Engineer: The target is a rhodanese domain-containing protein from Trypanosomatidae: MANYSYMSPDELVELLDRPGSFTKVAVVDCRDSDRDCGIIVNSISVPTISSTAEVYEELAKTLFGEKKEIAVFHCAQSLIRGPKGANRFALAQKKLGYSLPVVYLLCGGWEAFYSMYGDVRPDLMYV

The starting antibody Fv, numbered sequentially along each chain, is: VH: QITLKESGPTLVKPTQTLTLTCTFSGFSLEQGFKQVSWIRQPPGKALEWLALIMFFFKNRNNPSLKSRLTVTKDTSKNQVVLTMTNMDPVDTATYYCARGQFSFRRDYWGQGTLVTVSS VL: DIQMTQSPSSLSTSVGDRVTITCRASQGEDFLIAWYQQKPGKAPKLLIYEDNFLQSGVASRFSGSGSGTDFTFTISSLQPEDVATYFCQQISDKTITFGQGTKLEIK

Predicted complex (target, then binder):
């Protein structure tokens, strides 16, 4: 089985609306040049196309040290770059012996999130 | 229980338009970001994807067949329709529809329908 | 467009043997690999997704590996029920392409 679970846009909004989510949740954006069209607030840029194993190891150390509980990976539609990034991160966690954060993939990626919430939740994004 | 079933004509003459319907149950394209694919297989040959249908995104058609393919969806009826114009004997194949879980996991397939294109 | 070249095209071996089938992509871009099993008259069955993950309900003797342009599907110990044709599939943002298949038989 893949080392991540699915998360819907509705579930991400619910998660981000919890008090203290900023300290517990990391959103990891696996896009590259297409990140310029808009982002989820506070998301971390880790482009799958250019990120090495060392990048994912450093990310795992950082998120564990910051006591993140959940990491949500995505790309434009979460079809290719998102799954790859999530699995590479989970591999780095296993290598380092970390069990947190728990890894999710945002279904539909930026495009679904923006389509569903761009008009009603502009506070969750920078366009 | 998840099922998909292809329906439509089994014999088509060259130059005619093929219309196939995939009727599915046990899931919805609207919920869970499921996908439906059309895939064909000429007798004894490799599988060839035709189209990928999603609720929230534009369909993705095989670029080598782009001008001949149209796919539509009716989420209220749990149906996806493939239309393929200007059929030729080389298009003779078994046509499948398949459910993809998000990230292209094709975990449920229809039984397929053989479409023969001949005079 | 990414072409997938699968080898061998056919293979005959004994129960209990290790089976290896390879797929090579014409270029190493962002894509995912899946592996399918197809028995005569049946629809394909997904075995491996996202390069190396085992689909639920699939026996652990099946595995996938590889990176870049070269990908390998392995059956660790061939069983009689594994007689089938096996296909690789690449999935990218632009296209979905299948290998031509490998017919596996028992001696």
């Amino acid at each position: 089985m893949a080392n991540y679970s699915y998360m819907s846009p509705d579930e991400l909004v619910e998660l981000l609306d919890r008090p203290g989510s900023f300290t517990k949740v990391a959103v990891v954006d696996c896009r590259d040049s297409d990140r310029d069209c808009g982002i989820i607030v506070n998301s971390i840029s880790v482009p799958t196309i250019s990120s090495t194993a060392e990048v994912y190891e450093e990310l795992a150390k950082t998120l564990f040290g910051e006591k993140k509980e959940i990491a949500v990976f995505h790309c434009a539609q979460s079809l290719i770059r998102g799954p790859k990034g999530a699995n590479r991160f989970a591999l780095a966690q296993k290598k380092l012996g970390y069990s947190l954060p728990v890894v999710y993939l945002l279904c539909g990626g930026w495009e679904a999130f923006y389509s569903m919430y761009g008009d009603v939740r502009p506070d969750l994004m920078y366009v | 229980q998840i099922t998909l079933k292809e329906s439509g004509p089994t014999l088509v003459k060259p130059t005619q338009t093929l219309t196939l319907t995939c009727t599915f149950s046990g899931f919805s394209l609207e919920q869970g970001f499921k996908q439906v694919s059309w895939i064909r297989q000429p007798p004894g040959k490799a599988l060839e994807w035709l189209a990928l249908i999603m609720f929230f995104f534009k369909n993705r058609n095989n670029p080598s067949l782009k001008s001949r393919l149209t796919v539509t969806k009716d989420t209220s009826k749990n149906q996806v329709v493939l239309t393929m114009t200007n059929m030729d004997p080389v298009d003779t194949a078994t046509y499948y529809c398949a459910r993809g879980q998000f990230s292209f996991r094709r975990d449920y397939w229809g039984q397929g329908t053989l479409v023969t294109v001949s005079s | 467009d990414i072409q997938m070249t699968q080898s061998p095209s056919s293979l005959s071996t004994s129960v209990g043997d290790r089976v290896t089938i390879t797929c090579r992509a014409s270029q190493g871009e962002d894509f995912l690999i899946a592996w399918y099993q197809q028995k005569p008259g049946k629809a394909p069955k997904l075995l491996i997704y996202e390069d190396n993950f085992l689909q639920s309900g699939v026996a652990s003797r099946f595995s996938g590996s590889g990176s870049g342009t070269d990908f390998t599907f392995t059956i660790s110990s061939l069983q009689p029920e594994d007689v089938a044709t096996y296909f690789c599939q690449q999935i990218s943002d632009k296209t979905i392409t299948f290998g031509q298949g490998t017919k596996l038989e028992i001696k």

Analyst: All structures and effects on binding here are computed estimates, untested by experiment.

Engineer: Is the variant with heavy F57H and light L32F/N52S a better binder than the starting design?

Analyst: Yes, it is predicted to be better. Heavy His57 keeps the phenylalanine's contacts with target Gln77, Gly108 and Glu111, and its polar ring adds a hydrogen bond to Glu111. Light Phe32 still covers target Ile80 and Lys84 and now reaches Pro83. Light position 52 makes no lasting contact either way. Elsewhere, heavy Ser103 loses its hydrogen bond to target Tyr6. No single swap can take the credit, and all three enter the working design.

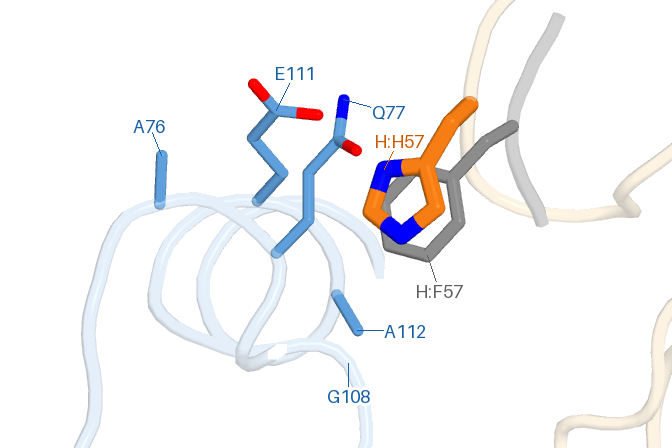
Heavy F57H is shown with the old side chain in gray, the new one in orange, and target residues including Gln77, Gly108 and Glu111 in blue. Only one of the repeated predictions is pictured each time, with dashes for its possible hydrogen bonds; the description keeps to bonds found in a majority of the models.

Engineer: Would heavy F56W/S103I with light L54T bind better or worse than the working design?

Analyst: Far worse, by prediction, so the swaps are dropped. Beforehand, heavy Phe56 rests against target Ala112, Ser115 and Met116, while heavy Ser103 and light Leu54 only graze the target. The variant has no reliable bound arrangement, so the cause stays unclear.

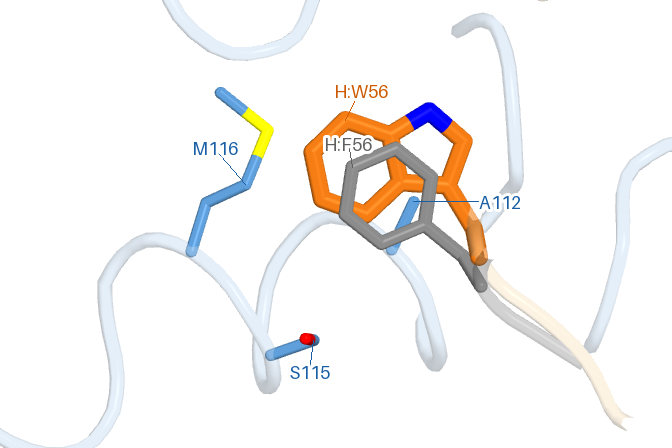
Heavy F56W is shown beside target Ala112, Ser115 and Met116.

Engineer: Briefly, what does light D30L do to binding?

Analyst: It improves predicted binding. Light Asp30, in CDR-L1, forms a salt bridge with target Lys84. Leucine gives that up but lies against target Thr48, Ile49 and Lys84, and a salt bridge appears between light Asp93 and target Arg81. Covering this partly nonpolar patch seems to be worth more than the original charge pair. The swap joins the working design.

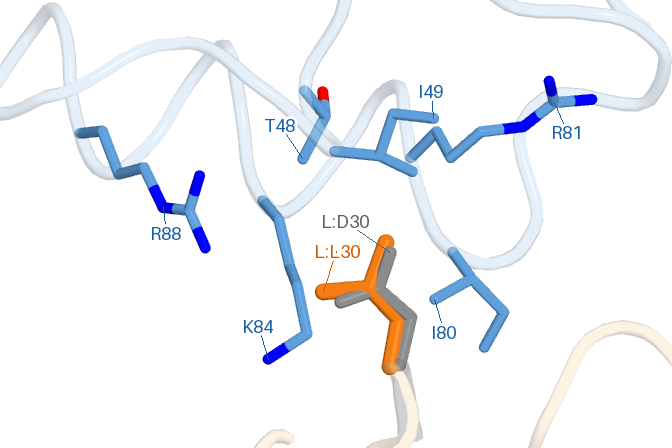
Light D30L is shown with target residues including Thr48, Ile49, Arg81 and Lys84.

Engineer: What would you anticipate from heavy F56Y?

Analyst: Essentially no change in modeled binding. Tyrosine keeps this CDR-H2 position against the target helix at Ala112 and Met116 and also meets Ser115. The similar ring probably does the same job, with little gained from the hydroxyl. Phenylalanine stays.

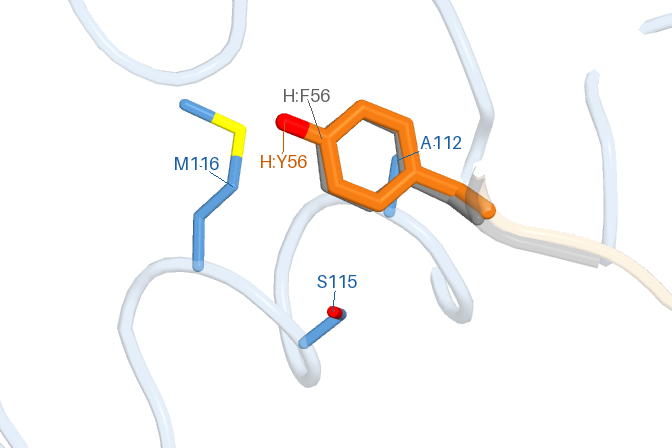
Heavy F56Y is shown beside target Ala112, Ser115 and Met116.

Engineer: Does light S92Y weaken or strengthen the association?

Analyst: It is predicted to weaken it greatly. Light Ser92, in CDR-L3, only brushes target Ile80, and with tyrosine there is no dependable placement on the target. The large ring may not fit here, though no contacts are available to confirm that. Serine stays.

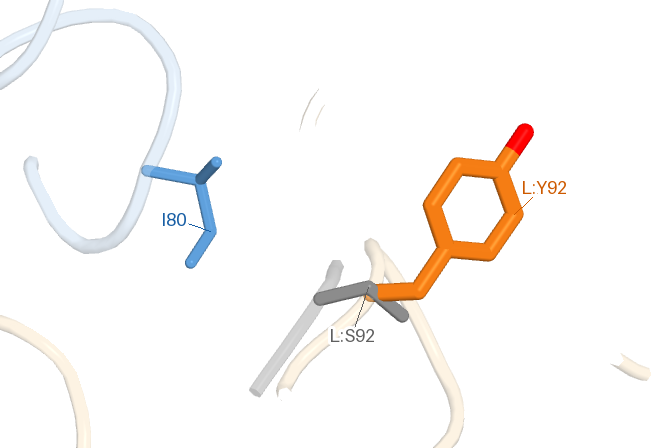
Light S92Y is shown near target Ile80.

Engineer: Would heavy Q101L with light E50I/D93L bind more poorly than the working design, or not?

Analyst: Yes, it is expected to bind far more poorly. Light Glu50 hydrogen-bonds to target Tyr4 and Asn87, while light Asp93 touches target Ile80 and pairs with Arg81. Heavy Gln101 has no persistent contact. Nonpolar replacements cannot make those polar bonds, which may be why no convincing complex emerges, but the swaps cannot be judged separately. None is kept.

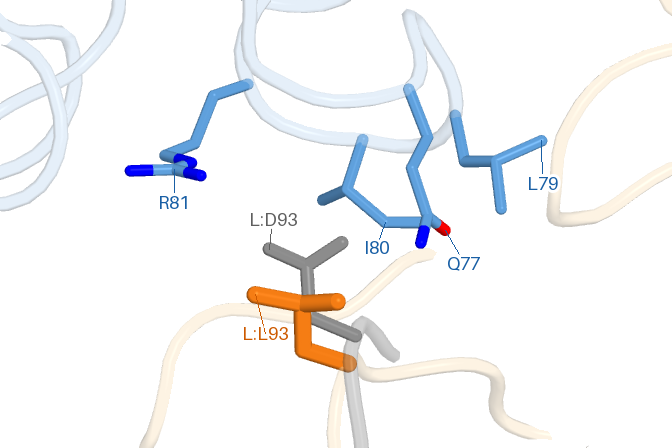
Light D93L is shown with target Gln77, Leu79, Ile80 and Arg81, with the variant laid onto the earlier design's pose.

Engineer: Is the light Y49M variant a better binder than the working design?

Analyst: No, it is predicted to be much poorer. Light Tyr49 is a framework residue, yet it hydrogen-bonds to the backbone of target Ala2. Methionine has neither the hydroxyl nor the rigid ring, and the variant finds no clear binding position. Either loss could matter, and tyrosine stays.

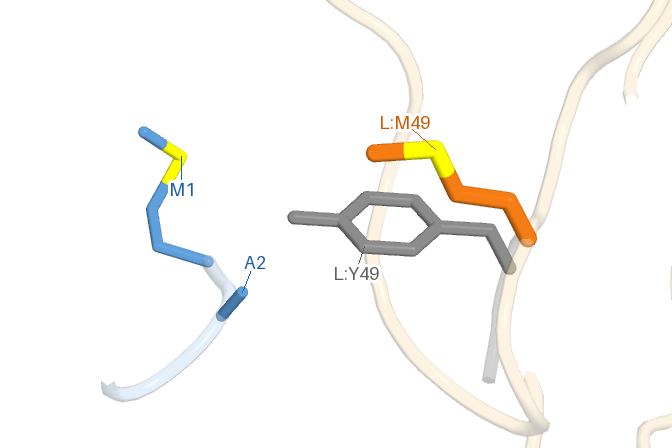
Light Y49M is shown beside target Met1 and Ala2.

Engineer: Would heavy Q101F/R105W with light E50L bind better or worse?

Analyst: Much worse in the prediction. Heavy Gln101 has no stable contact to lose, and heavy Arg105 only skims target Tyr6, but replacing light Glu50 again removes the partner of target Tyr4 and Asn87. That is a plausible cause, as is the added bulk in CDR-H3. With no trustworthy complex, the question stays open, and the working design is unchanged.

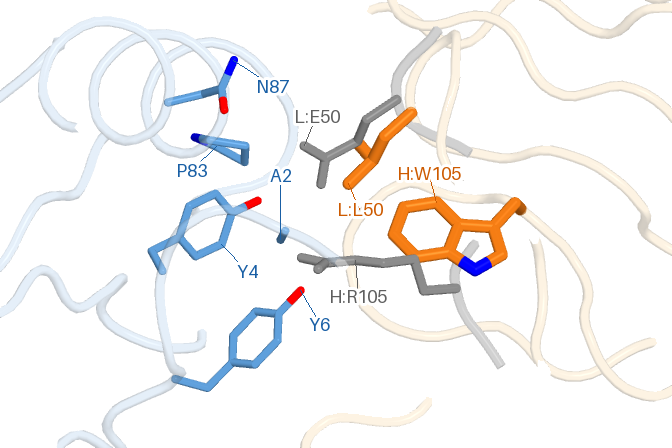
Light E50L and heavy R105W are shown with target residues including Tyr4, Tyr6 and Asn87.

Engineer: Briefly, how does light E50T alone affect binding?

Analyst: It severely impairs predicted binding, leaving no well-defined complex. Threonine is polar, but it is uncharged and probably too short to bridge target Tyr4 and Asn87 as glutamate does. This variant isolates the importance of light Glu50, in CDR-L2, which is retained.

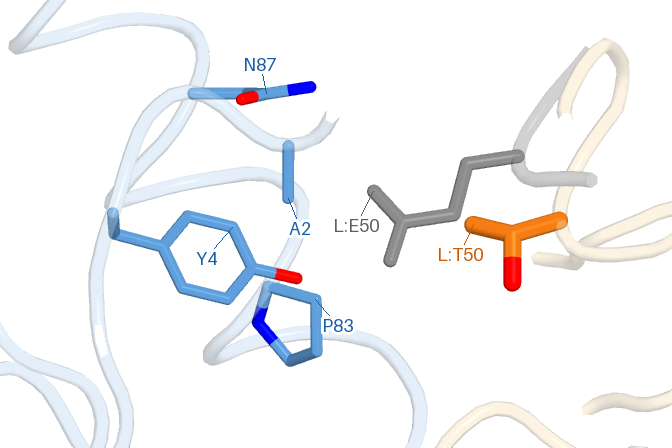
Light E50T is shown with target Ala2, Tyr4, Pro83 and Asn87.

Engineer: What outcome would you anticipate from heavy F102P?

Analyst: A large predicted improvement. Proline touches target Tyr6 and Cys107 just as phenylalanine does, so the differences lie around it. Heavy Ser103 gains hydrogen bonds to target Tyr4 and Tyr6, and heavy Met54 meets target Leu79, although heavy His57 loses its bond to target Glu111. Proline is compact and restricts the backbone, so it may hold CDR-H3 in a shape that positions the neighboring serine. It enters the working design.

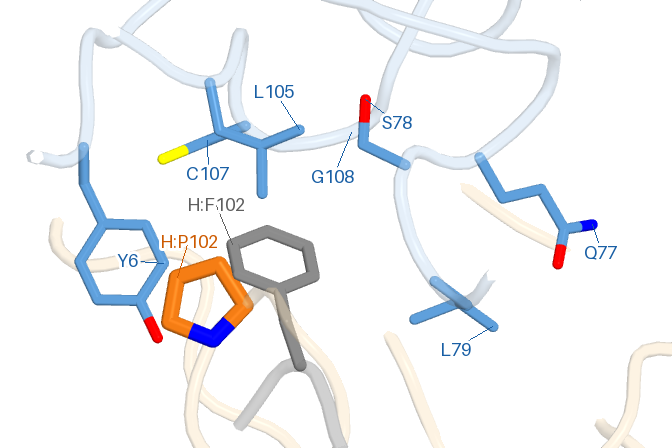
Heavy F102P is shown with target residues including Tyr6, Leu79 and Cys107.

Engineer: Does heavy F33H/F56Y/S103G weaken or strengthen the association?

Analyst: It sharply weakens the modeled association. Heavy Phe33, in CDR-H1, covers target Pro9, Cys107 and Met116, whereas histidine meets Tyr6 and Cys107. Heavy Tyr56 spreads onto target Pro9, Cys107 and Gly108. Heavy Gly103 trades serine's bonds to target Tyr4 and Tyr6 for a backbone hydrogen bond with Leu79. Since heavy F56Y alone is neutral in an earlier design, the other swaps are likelier causes, but neither is isolated. All are dropped.

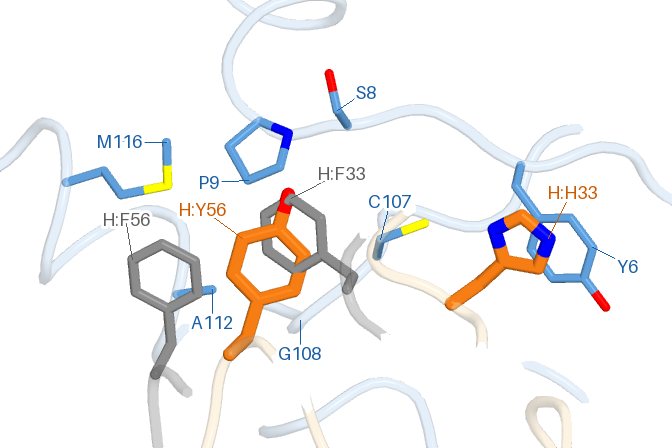
Heavy F33H/F56Y is shown with target residues including Tyr6, Pro9, Cys107 and Met116.

Engineer: Would heavy R60F bind more poorly than the working design, or not?

Analyst: No, predicted binding is comparable. Neither residue at this CDR-H2 position holds a contact with the target, which probably explains why such different chemistry matters so little. Arginine stays.

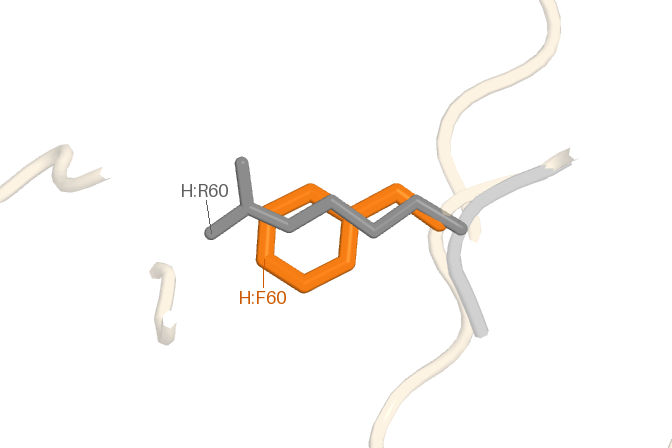
Heavy R60F is shown with no target residue close enough to be drawn.

Engineer: Is the light S92D variant a better binder than the working design?

Analyst: No, they are predicted to be on par. Aspartate, like serine, only grazes target Ile80. Contacts appear elsewhere, including a hydrogen bond from heavy Arg60 to target Gln77, without a net benefit. Taken with the tyrosine result, this suggests that the position tolerates charge more readily than bulk. Serine stays.

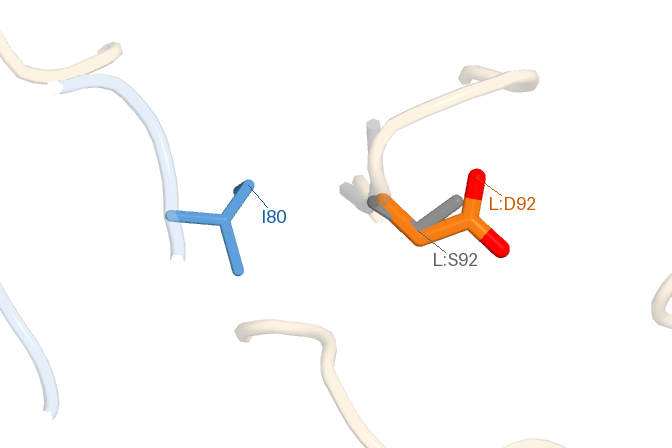
Light S92D is shown near target Ile80.

Engineer: Would heavy Q35H bind better or worse?

Analyst: Neither, as computed binding is about the same. Both side chains sit in CDR-H1 at the fringe of target Leu79. Heavy Phe104 picks up target Ile80, and light Leu30 exchanges target Ile49 for Arg81, apparently to little effect. Glutamine stays.

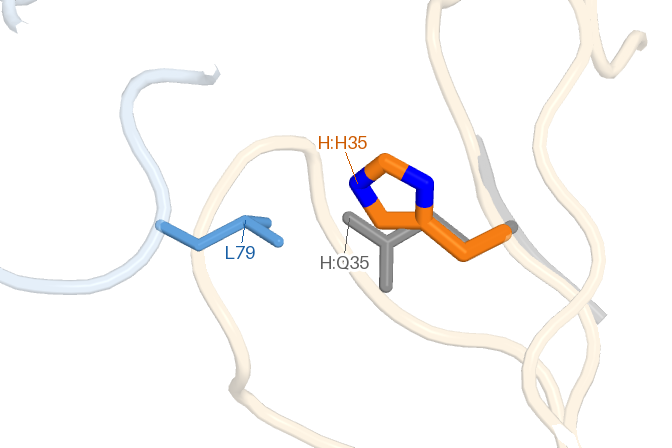
Heavy Q35H is shown near target Leu79.

Engineer: Briefly, what does heavy P102W do to binding?

Analyst: It greatly impairs predicted binding. Tryptophan keeps target Tyr6 and Cys107 and adds Leu79 and Gly108. However, heavy Ser103 loses its hydrogen bond and packing with target Tyr6, and heavy Met54 loses target Leu79. As with phenylalanine, a large ring here seems to cost its neighbors more than it contributes. Proline stays.

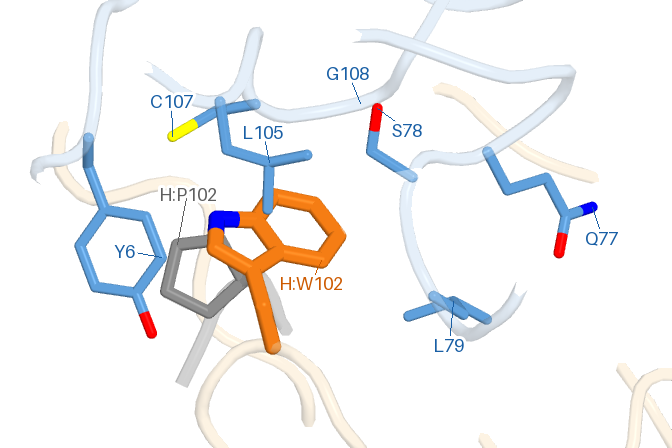
Heavy P102W is shown with target residues including Tyr6, Leu79, Cys107 and Gly108.

Engineer: What would you anticipate from light E50F/F53T/S92G?

Analyst: A steep decline in predicted binding. Light Phe50 merely brushes target Tyr4, without glutamate's hydrogen bonds. Light Thr53 bonds to the backbone of target Met1 but gives up phenylalanine's broad contact with Met1, Ala2, Asn3 and Asn87. Light Gly92 remains marginal, and heavy Ser103 loses its bonds to target Tyr4 and Tyr6. Losing light Glu50 could be enough, though the other swaps may contribute. None is kept.

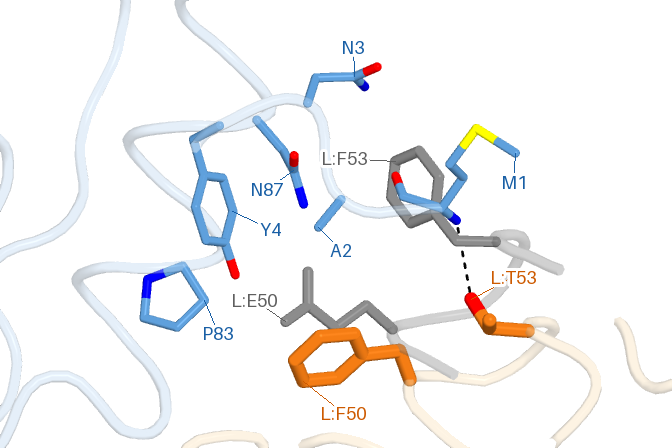
Light E50F/F53T is shown with target residues including Met1, Ala2, Tyr4 and Asn87.

Engineer: Which design comes out best overall?

Analyst: The one carrying heavy F57H/F102P and light D30L/L32F/N52S, which has a confidently modeled interface and is predicted to bind far better than the start: VH: QITLKESGPTLVKPTQTLTLTCTFSGFSLEQGFKQVSWIRQPPGKALEWLALIMFFHKNRNNPSLKSRLTVTKDTSKNQVVLTMTNMDPVDTATYYCARGQPSFRRDYWGQGTLVTVSS VL: DIQMTQSPSSLSTSVGDRVTITCRASQGELFFIAWYQQKPGKAPKLLIYEDSFLQSGVASRFSGSGSGTDFTFTISSLQPEDVATYFCQQISDKTITFGQGTKLEIK

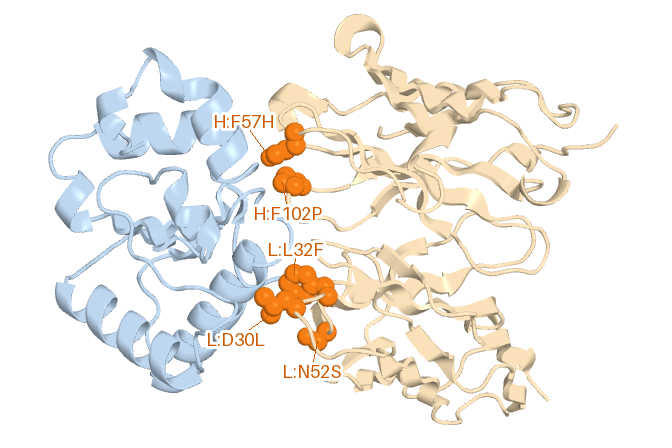
The whole final complex is shown with the target in pale blue, the binder in pale orange, and side chains that differ from the start as orange spheres.

Engineer: What does this target want from a binder?

Analyst: The predictions favor well-placed hydrogen bonds along the target's N-terminal stretch: light Tyr49 to the backbone of target Ala2, light Glu50 to target Tyr4 and also Asn87, and heavy Ser103 to target Tyr4 and Tyr6. A compact, rigid proline at heavy 102 appears to support that arrangement.

Around it, they favor nonpolar cover, with leucine at light 30 against target Thr48 and Ile49, and phenylalanine or tyrosine at heavy 56 against target Ala112 and Met116. The best design also has rings at heavy 33 and 57 and light 32 and 53, and salt bridges from light Asp51 and Asp93 to target Lys84 and Arg81 respectively, though no variant isolates their contributions.

The predictions argue against replacing light Tyr49 or Glu50, and against large aromatic side chains at light 92 or heavy 102. The swaps at heavy 35 and 60 make little difference. Extra contact at one position is best judged by what it does to the hydrogen bonds beside it.